Antibody variants against an ester cyclase

The target is an ester cyclase with this sequence: MSTDENKLLVRDFVGRVINDRDLDAAHTYVAEDVVEQVPFPGQGPGLSGLKDVLRGLFVAFPDMHWTIDEQMAEADKVLTRFTWTGTHDGEFFGVPASGRTVSVWGMVIDRIEHGRIKDTRILMDALGLMRQVGA

The starting binder is an antibody Fv, a pair of heavy-chain and light-chain variable domains: VH: QVQLVQSGAEVKKPGASVKVSCKAFGYTFKEYYIHWVRQAPGQGLEWVGWIIPLSGDTNYAQKFQGRVTMTRDTSISTAYMELSRLRSDDTAVYYCARSEDSKPRFDIWGQGTMVTVSS VL: DIQMTQSPSSVSASVGDRVTIACRASESIYNRLNWYQQRPGKAPQLLIYAASNLESGVPSRFSGSGSGTDFTLTINSLQPEDFATYYCQQHYQLPLTFGGGTKLEIK

Predicted structure:
């Protein structure tokens, strides 16, 4: 449960669950009762809610890829600064597919408990994203 | 310098198993995936699978599921690929390669290990 | 699985020539395509990633283009050391798959 191990847990979550789009692997990295402190509109509770959000993002951006730019960790928390890219190729919160490519930066703080992400809070450049898809 | 160094050539009979090693130098072994890619003589490249060195989690191409096992020993920065129930069409050079993610690109490759399966 | 088709399977050219190699995916892979060079008896080496980005240390005479299903590797002003086989590889989904290769022979 070192801070280095916590960073690598989050990196492997990003790689396998998000970048590989392997939602069936999510339970390995994320607690069933995970709390998202900054939920997407309409996000339901727990791991199932997180998977629903990711599923929607995979539909809207089938080539979505997260690059981890840096990480910091202290105690049971990991901060990850990331950039995600994708092509807007499906409906996204009522905005029809635009075909435009996007690049969005953000930060997330994850708290690790018993080897899994137990709560999370995310901030990303939502205004930049909406401008890039033409909204 | 960053490199992957593989074990030497192997000659095996059909039905046997082979285990190829891949030792990492010059970088933090746990920070990169290790992929295995093979190339039959005169043929193209074929992805076998990957292993995550930190967790030991693996993903194998369906063609090899049930016959391949990938493992690692993080204390000596070494990945292994074992292929069982060998047959003549498993004759190939087997490469290890690293990547930051399960899919992006293979920036460093091992030198290759020739595995020959003949009766 | 995503099938990758390269053409031509071989090409002969002279030093100084401009050579193009095509790669086609069986379904859209967006820009998730890499190009590798393999010299005889050696491991592959990365040339181009994400369809058009030159890997560090690769000469500027190499370039990549395309998106979706159709991709091209171009060598401007062919040099003797470019004698090799070239492979495209998609990294959009597992299993990762490679094109069949294009062998470039120097006249």
């Amino acid at each position: 449960m070192s801070t280095d191990e916590n960073k690598l847990l989050v990196r492997d979550f990003v790689g396998r669950v998000i970048n590989d789009r392997d939602l069936d692997a999510a339970h390995t990295y994320v607690a069933e009762d995970v709390v998202e402190q900054v939920p997407f509109p309409g996000q339901g509770p727990g791991l199932s809610g997180l998977k629903d959000v990711l599923r929607g993002l995979f539909v809207a951006f089938p080539d979505m890829h997260w690059t981890i730019d840096e990480q910091m960790a202290e105690a049971d928390k990991v901060l990850t600064r990331f950039t995600w890219t994708g092509t807007h190729d499906g409906e996204f919160f009522g905005v029809p597919a635009s075909g435009r490519t996007v690049s969005v930066w953000g930060m997330v703080i994850d708290r690790i408990e018993h080897g899994r992400i137990k709560d999370t809070r995310i901030l990303m450049d939502a205004l930049g994203l909406m401008r890039q898809v033409g909204a | 310098q960053v490199q992957l160094v593989q074990s030497g050539a192997e000659v095996k009979k059909p039905g046997a198993s082979v285990k190829v090693s891949c030792k990492a130098f010059g970088y933090t072994f746990k920070e990169y995936y290790i992929h295995w890619v093979r190339q039959a003589p005169g043929q193209g490249l074929e992805w076998v699978g990957w292993i995550i060195p930190l967790s030991g989690d693996t993903n194998y191409a369906q063609k090899f599921q049930g016959r391949v096992t990938m493992t690692r020993d993080t204390s000596i920065s070494t990945a292994y690929m074992e292929l069982s129930r060998l047959r003549s069409d498993d004759t190939a050079v087997y490469y290890c390669a690293r990547s930051e993610d399960s899919k992006p690109r293979f920036d460093i490759w091992g030198q290759g290990t020739m595995v020959t399966v003949s009766s | 699985d995503i099938q990758m088709t390269q053409s031509p399977s071989s090409v002969s050219a002279s030093v100084g020539d401009r050579v193009t190699i095509a790669c086609r995916a069986s379904e859209s892979i967006y820009n998730r395509l890499n190009w590798y060079q393999q010299r005889p008896g050696k491991a592959p080496q990365l040339l181009i990633y994400a369809a058009s980005n030159l890997e560090s240390g690769v000469p500027s005479r190499f370039s990549g283009s395309g998106s979706g299903t159709d991709f091209t590797l171009t060598i401007n002003s062919l040099q003797p050391e470019d004698f090799a086989t070239y492979y495209c590889q998609q990294h959009y989904q597992l299993p990762l798959t490679f094109g069949g290769g294009t062998k470039l022979e120097i006249k």

The site includes a helical stretch of the target from Glu5 to Asp20, where Leu8 and Leu9 lie among mostly polar and charged residues, along with the helical residues Thr28 and Tyr29. Loops contribute Met1, Arg21, Pro62 to Met64 and Asp89, and strands add His65 and Thr87. Residues are numbered sequentially along each chain, without an antibody numbering scheme. All structures and changes in binding described here come from computation, not experiment.

Each candidate is made from the best design so far, called the template, and compared with it. The first template is the starting Fv, which cannot be placed reliably on the target.

The first candidate carries light-chain Y30F in CDR-L1 and is a poorer predicted binder. The mutation keeps the aromatic ring but removes the hydroxyl that lets it form hydrogen bonds. Neither design has a dependable pose, so no particular contact explains the decline.

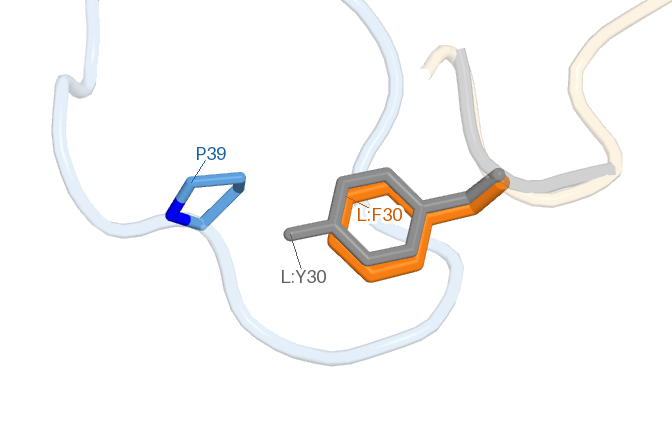
Light-chain Y30F is shown with target Pro39, the old binder laid onto the new pose, with the old side chain gray, the new one orange and the target blue. Only one of the repeated predictions is pictured each time, with dashes for its possible hydrogen bonds; the discussion ignores those that don't recur across predictions.

Heavy-chain P104Q, in CDR-H3, is predicted to boost binding. The Fv now takes up a defined position, with Gln104 just brushing target His65. So faint a contact hardly explains the gain; releasing proline's constraint on the backbone may also let the loop fit better. This candidate becomes the template.

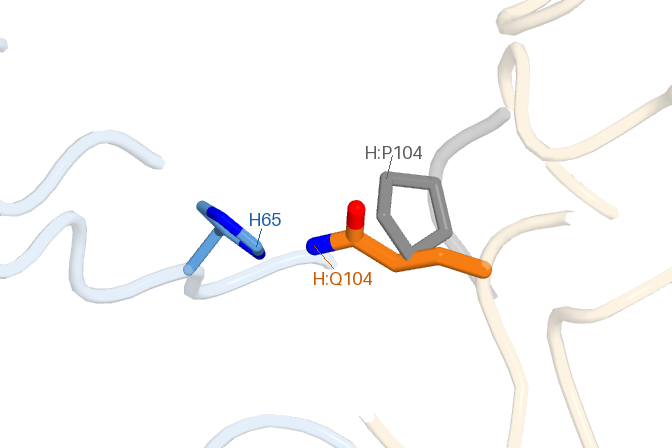
Heavy-chain P104Q is shown with target His65.

Light-chain L94D, in CDR-L3, is predicted to diminish binding. Leu94 has no consistent contact in the template, yet with aspartate the pose becomes uncertain. Lost packing against the target cannot account for this, though a new negative charge may be unwelcome at a site already rich in aspartates.

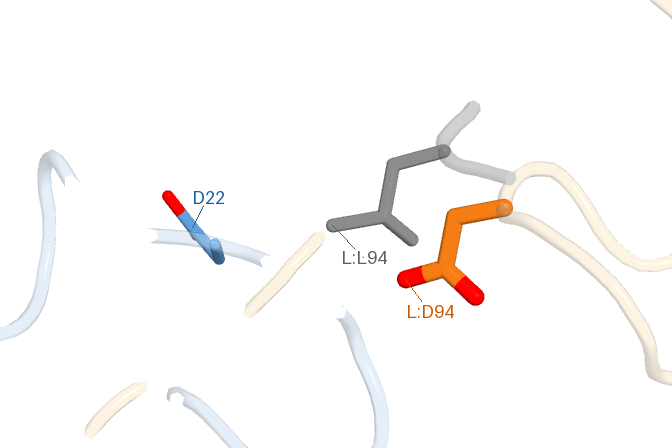
Light-chain L94D is shown with target Asp22.

For light-chain Y92V, in the same loop, the predicted effect is strongly negative. Tyr92 rests against target Arg21 and Pro62, forms a hydrogen bond to Arg21 through its own backbone, and forms another to the backbone of Pro62. The valine candidate has no reliable placement. Short and branched close to the backbone, valine probably cannot reach the surface that tyrosine covers.

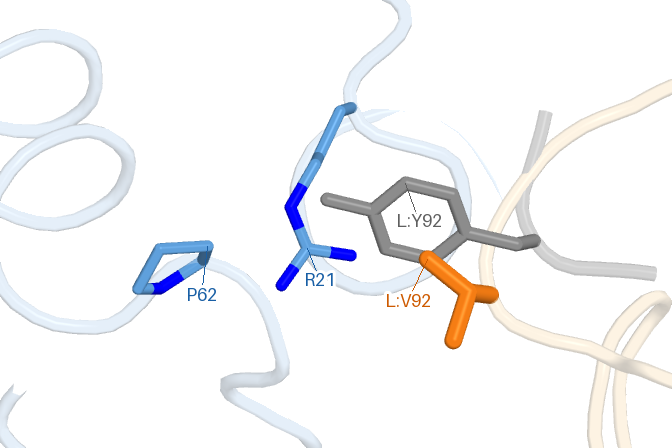
Light-chain Y92V is shown with target Arg21 and Pro62.

The next candidate combines heavy-chain W50S and S55E, both in CDR-H2, and is a much poorer predicted binder. In the template, Trp50 lies against target Arg16, while Ser55 grazes Thr28 and Tyr29. The mutated Fv has no settled pose. An indole ring is a good partner for arginine's flat, charged group, and serine cannot substitute for it, but the added size and charge of glutamate could also be responsible.

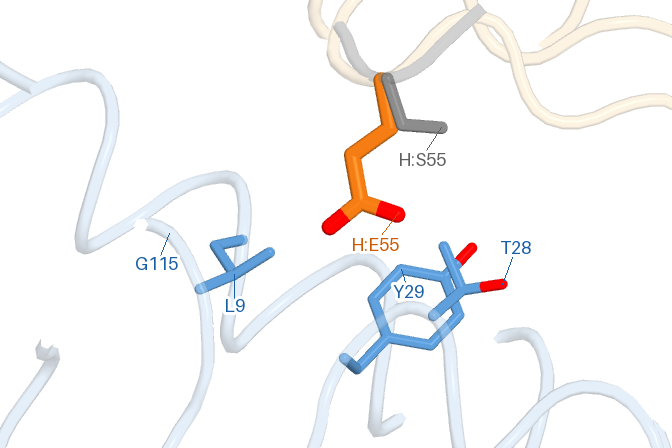
Heavy-chain S55E is shown with target Leu9, Thr28, Tyr29 and Gly115, the variant laid onto the template's pose.

Together, heavy-chain E31W in CDR-H1 and light-chain Y30N are predicted to be very damaging. Beforehand, Glu31 contacts target Leu8, and Tyr30 nestles among target Pro62, Asp63, Thr87 and Asp89, with a hydrogen bond to Asp89. Afterward the binding position is unclear. Asparagine may be too small to span that patch, or tryptophan too bulky beside the helix; the pair does not separate these possibilities.

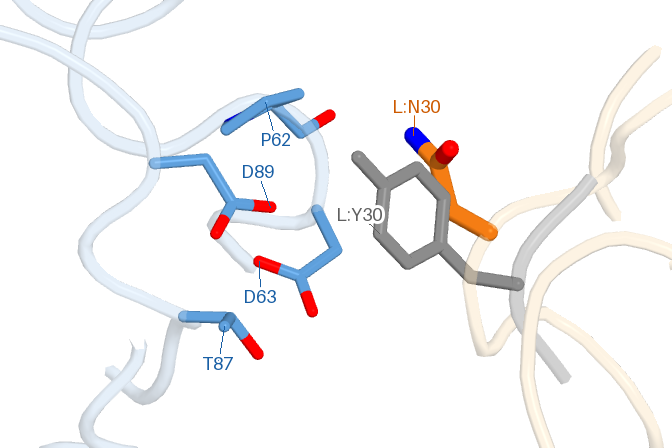
Light-chain Y30N is shown with target Pro62, Asp63, Thr87 and Asp89.

Heavy-chain I52M, in CDR-H2, is predicted to diminish binding sharply. Ile52 only skims target Asp12, Arg16 and Tyr29, yet the methionine candidate cannot be placed with confidence. These light contacts do not explain so large a loss. Perhaps the stiffer, branched isoleucine supports the loop in a way flexible methionine does not.

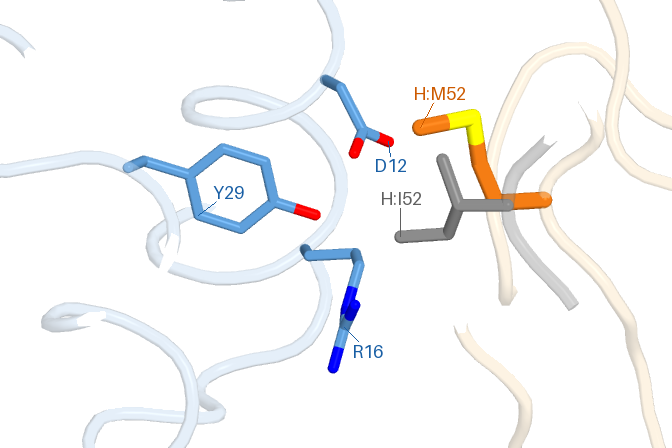
Heavy-chain I52M is shown with target Asp12, Arg16 and Tyr29.

Pairing heavy-chain S102K in CDR-H3 with light-chain Y30P gives a far poorer predicted binder. The template's Ser102 forms a hydrogen bond to target Asp20, and its Tyr30 covers the patch around target Pro62 and Asp89. No trustworthy pose remains once both are replaced. Proline offers neither tyrosine's aromatic face nor its hydroxyl, and lysine may be too long for serine's place, but neither mutation can be blamed individually.

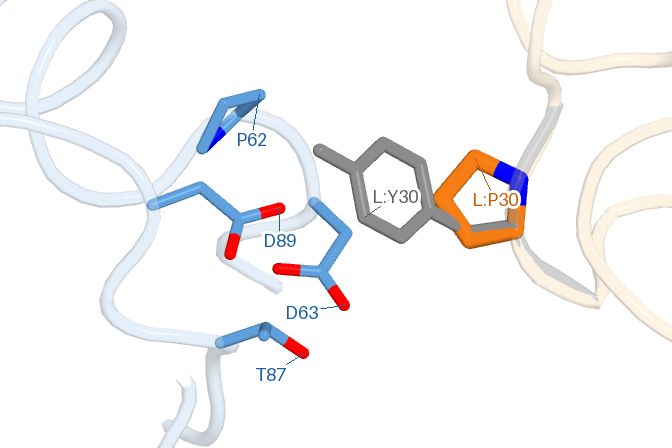
Light-chain Y30P is shown with target Pro62, Asp63, Thr87 and Asp89, the variant laid onto the template's pose.

Heavy-chain S102P is predicted to boost binding greatly. Serine's hydrogen bond to target Asp20 gives way to proline packing against Gly15 and Asp20. Other heavy-chain residues gain contacts too: Asp101 forms a hydrogen bond to target Asn19, Lys103 bonds to the backbone of Asn19, and Lys30 meets Leu8. Glycine leaves room on a helix surface for a compact ring, and proline's rigidity plausibly holds CDR-H3 in a shape that suits its neighbors. The mutation joins P104Q in the template.

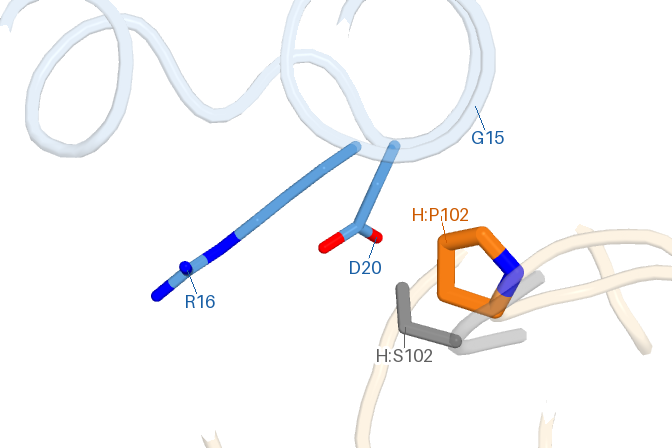
Heavy-chain S102P is shown with target Gly15, Arg16 and Asp20.

With heavy-chain L54F, in CDR-H2, the predicted effect is strongly positive. Leucine reaches only target Leu8, whereas phenylalanine spreads across Met1, Glu5, Leu8 and Leu9. Elsewhere, light-chain Arg32 gains packing against target Asp63, and heavy-chain Lys30 loses a salt bridge to Glu5. Covering more of this largely hydrophobic patch appears to outweigh the lost charge pair, and Phe54 is carried forward.

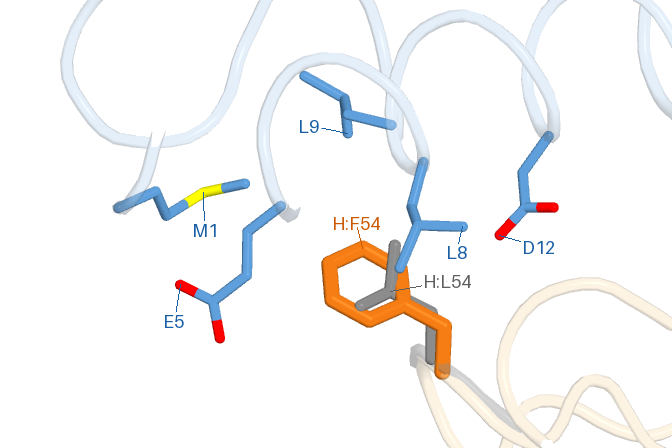
Heavy-chain L54F is shown with target Met1, Glu5, Leu8, Leu9 and Asp12.

At the same position, heavy-chain F54Y yields a poorer predicted binder. Tyrosine keeps contact with target Glu5 and Leu8 but gives up Met1 and Leu9, and heavy-chain Trp50 no longer lies against Arg16. The polar hydroxyl probably sits badly among these nonpolar side chains and shifts the ring.

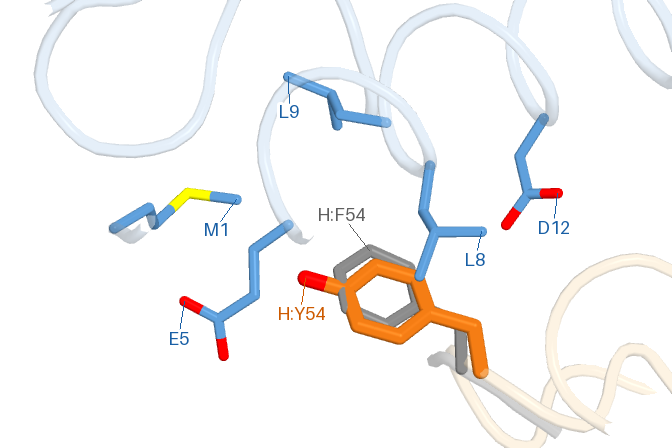
Heavy-chain F54Y is shown with target Met1, Glu5, Leu8, Leu9 and Asp12.

Light-chain R32D, in CDR-L1, is predicted to be highly damaging. Arg32 leans on target Asp63 and forms a hydrogen bond to its backbone; with aspartate, the Fv has no clear placement. The replacement is shorter, cannot donate that bond from its side chain, and would bring negative charge toward an acidic residue, all likely contributors.

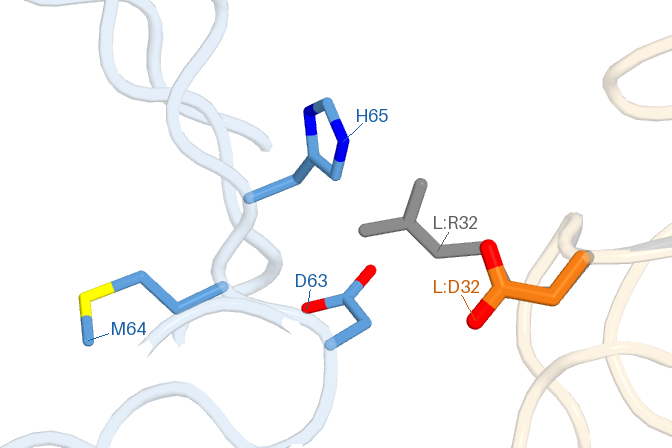
Light-chain R32D is shown with target Asp63, Met64 and His65, the variant laid onto the template's pose.

The candidate with heavy-chain F54W is a much poorer predicted binder. Tryptophan still touches target Met1, Leu8 and Leu9, and exchanges Glu5 for Asp12. However, heavy-chain Trp50 loses its packing with target Arg16, as does light-chain Tyr92 with Pro62. The larger ring may fit locally only by displacing the rest of the Fv. The template keeps Phe54.

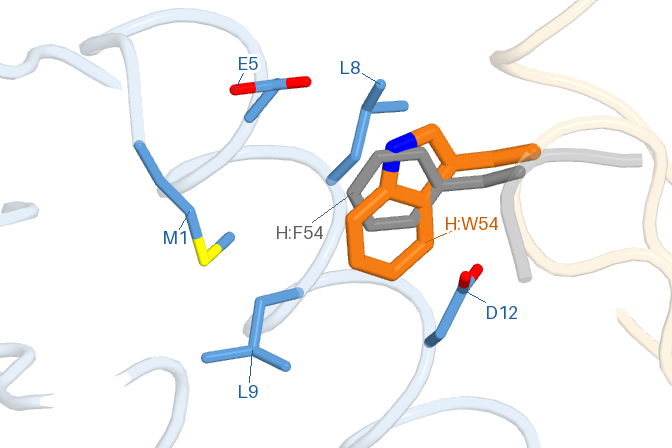
Heavy-chain F54W is shown with target Met1, Glu5, Leu8, Leu9 and Asp12.

Light-chain Q93R, in CDR-L3, leaves predicted binding about the same. Glutamine makes only glancing contact with target Arg21, and arginine finds no lasting partner, which suggests that this side chain contributes little. The mutation is not kept.

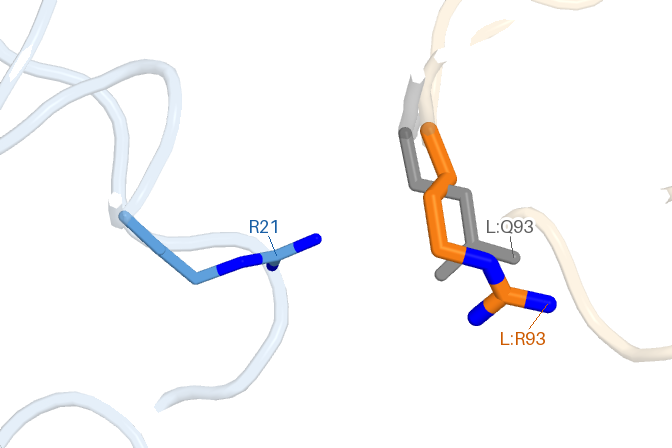
Light-chain Q93R is shown with target Arg21.

Light-chain Y92L is predicted to be tolerated, with essentially no change in binding. Leucine retains packing against target Asp63 but loses tyrosine's packing and hydrogen bonds with Arg21 and Pro62. The salt bridge from heavy-chain Lys103 to target Asp20 also disappears. The contacts do not explain why this costs so little. Leucine's longer reach may distinguish it from valine, although valine was tried on an earlier template. The template stays as it is.

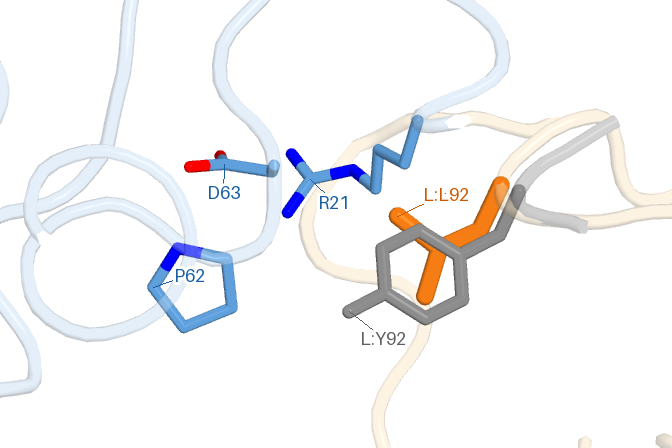
Light-chain Y92L is shown with target Arg21, Pro62 and Asp63.

Combining heavy-chain K103L in CDR-H3 with light-chain Y92L is predicted to be advantageous. Lys103 has a salt bridge and packing with target Asp20 and a hydrogen bond to the Asn19 backbone, but it also sits near the like charge of Arg21. Leu103 keeps only the packing. Light-chain Leu92 touches target Asp63 and here preserves the backbone hydrogen bond to Arg21, while giving up tyrosine's other contacts. Since Y92L alone is neutral, the gain points to K103L, at least alongside Leu92, possibly through relief of charge repulsion. Both mutations are kept.

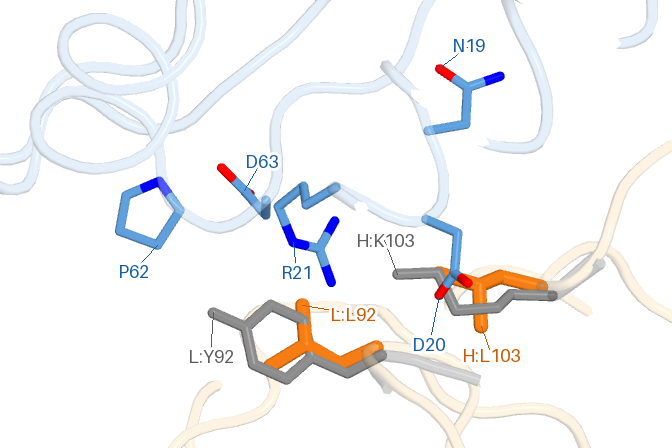
Light-chain Y92L and heavy-chain K103L are shown with target Asn19, Asp20, Arg21, Pro62 and Asp63.

That candidate is the best design overall, a far better predicted binder than the starting Fv, with a confidently modelled interface. It carries heavy-chain L54F, S102P, K103L and P104Q, and light-chain Y92L.

Its sequence is: VH: QVQLVQSGAEVKKPGASVKVSCKAFGYTFKEYYIHWVRQAPGQGLEWVGWIIPFSGDTNYAQKFQGRVTMTRDTSISTAYMELSRLRSDDTAVYYCARSEDPLQRFDIWGQGTMVTVSS VL: DIQMTQSPSSVSASVGDRVTIACRASESIYNRLNWYQQRPGKAPQLLIYAASNLESGVPSRFSGSGSGTDFTLTINSLQPEDFATYYCQQHLQLPLTFGGGTKLEIK

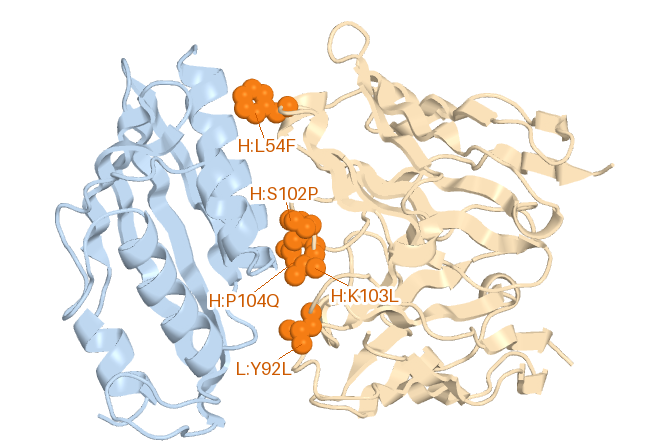
The whole final complex is shown with the target pale blue, the binder pale orange and the side chains that differ from the start as orange spheres.

Against this target, the predictions favor well-fitted nonpolar side chains along the helix, supported by polar contacts. Heavy-chain position 54 does best with phenylalanine over target Met1, Glu5, Leu8 and Leu9; leucine seems too small, tyrosine too polar and tryptophan too large. Nearby, heavy-chain Trp50 and Asp57 meet target Arg16 with packing and a salt bridge, and isoleucine is preferred to methionine at 52. In heavy-chain CDR-H3, the favored arrangement has Asp101 hydrogen-bonded to target Asn19 and His65, a rigid Pro102 against Gly15 and Asp20, an uncharged Leu103 beside Asp20, and Gln104, rather than proline, against His65.

On the light chain, the predictions favor Tyr30, hydroxyl included, on the target patch around Pro62 and Asp89, and Arg32 reaching the backbone of Asp63. Position 92 accepts tyrosine or leucine, and 93 accepts glutamine or arginine. They argue against valine at 92 and aspartate at 32 or 94, where the binder faces an already acidic stretch of the target.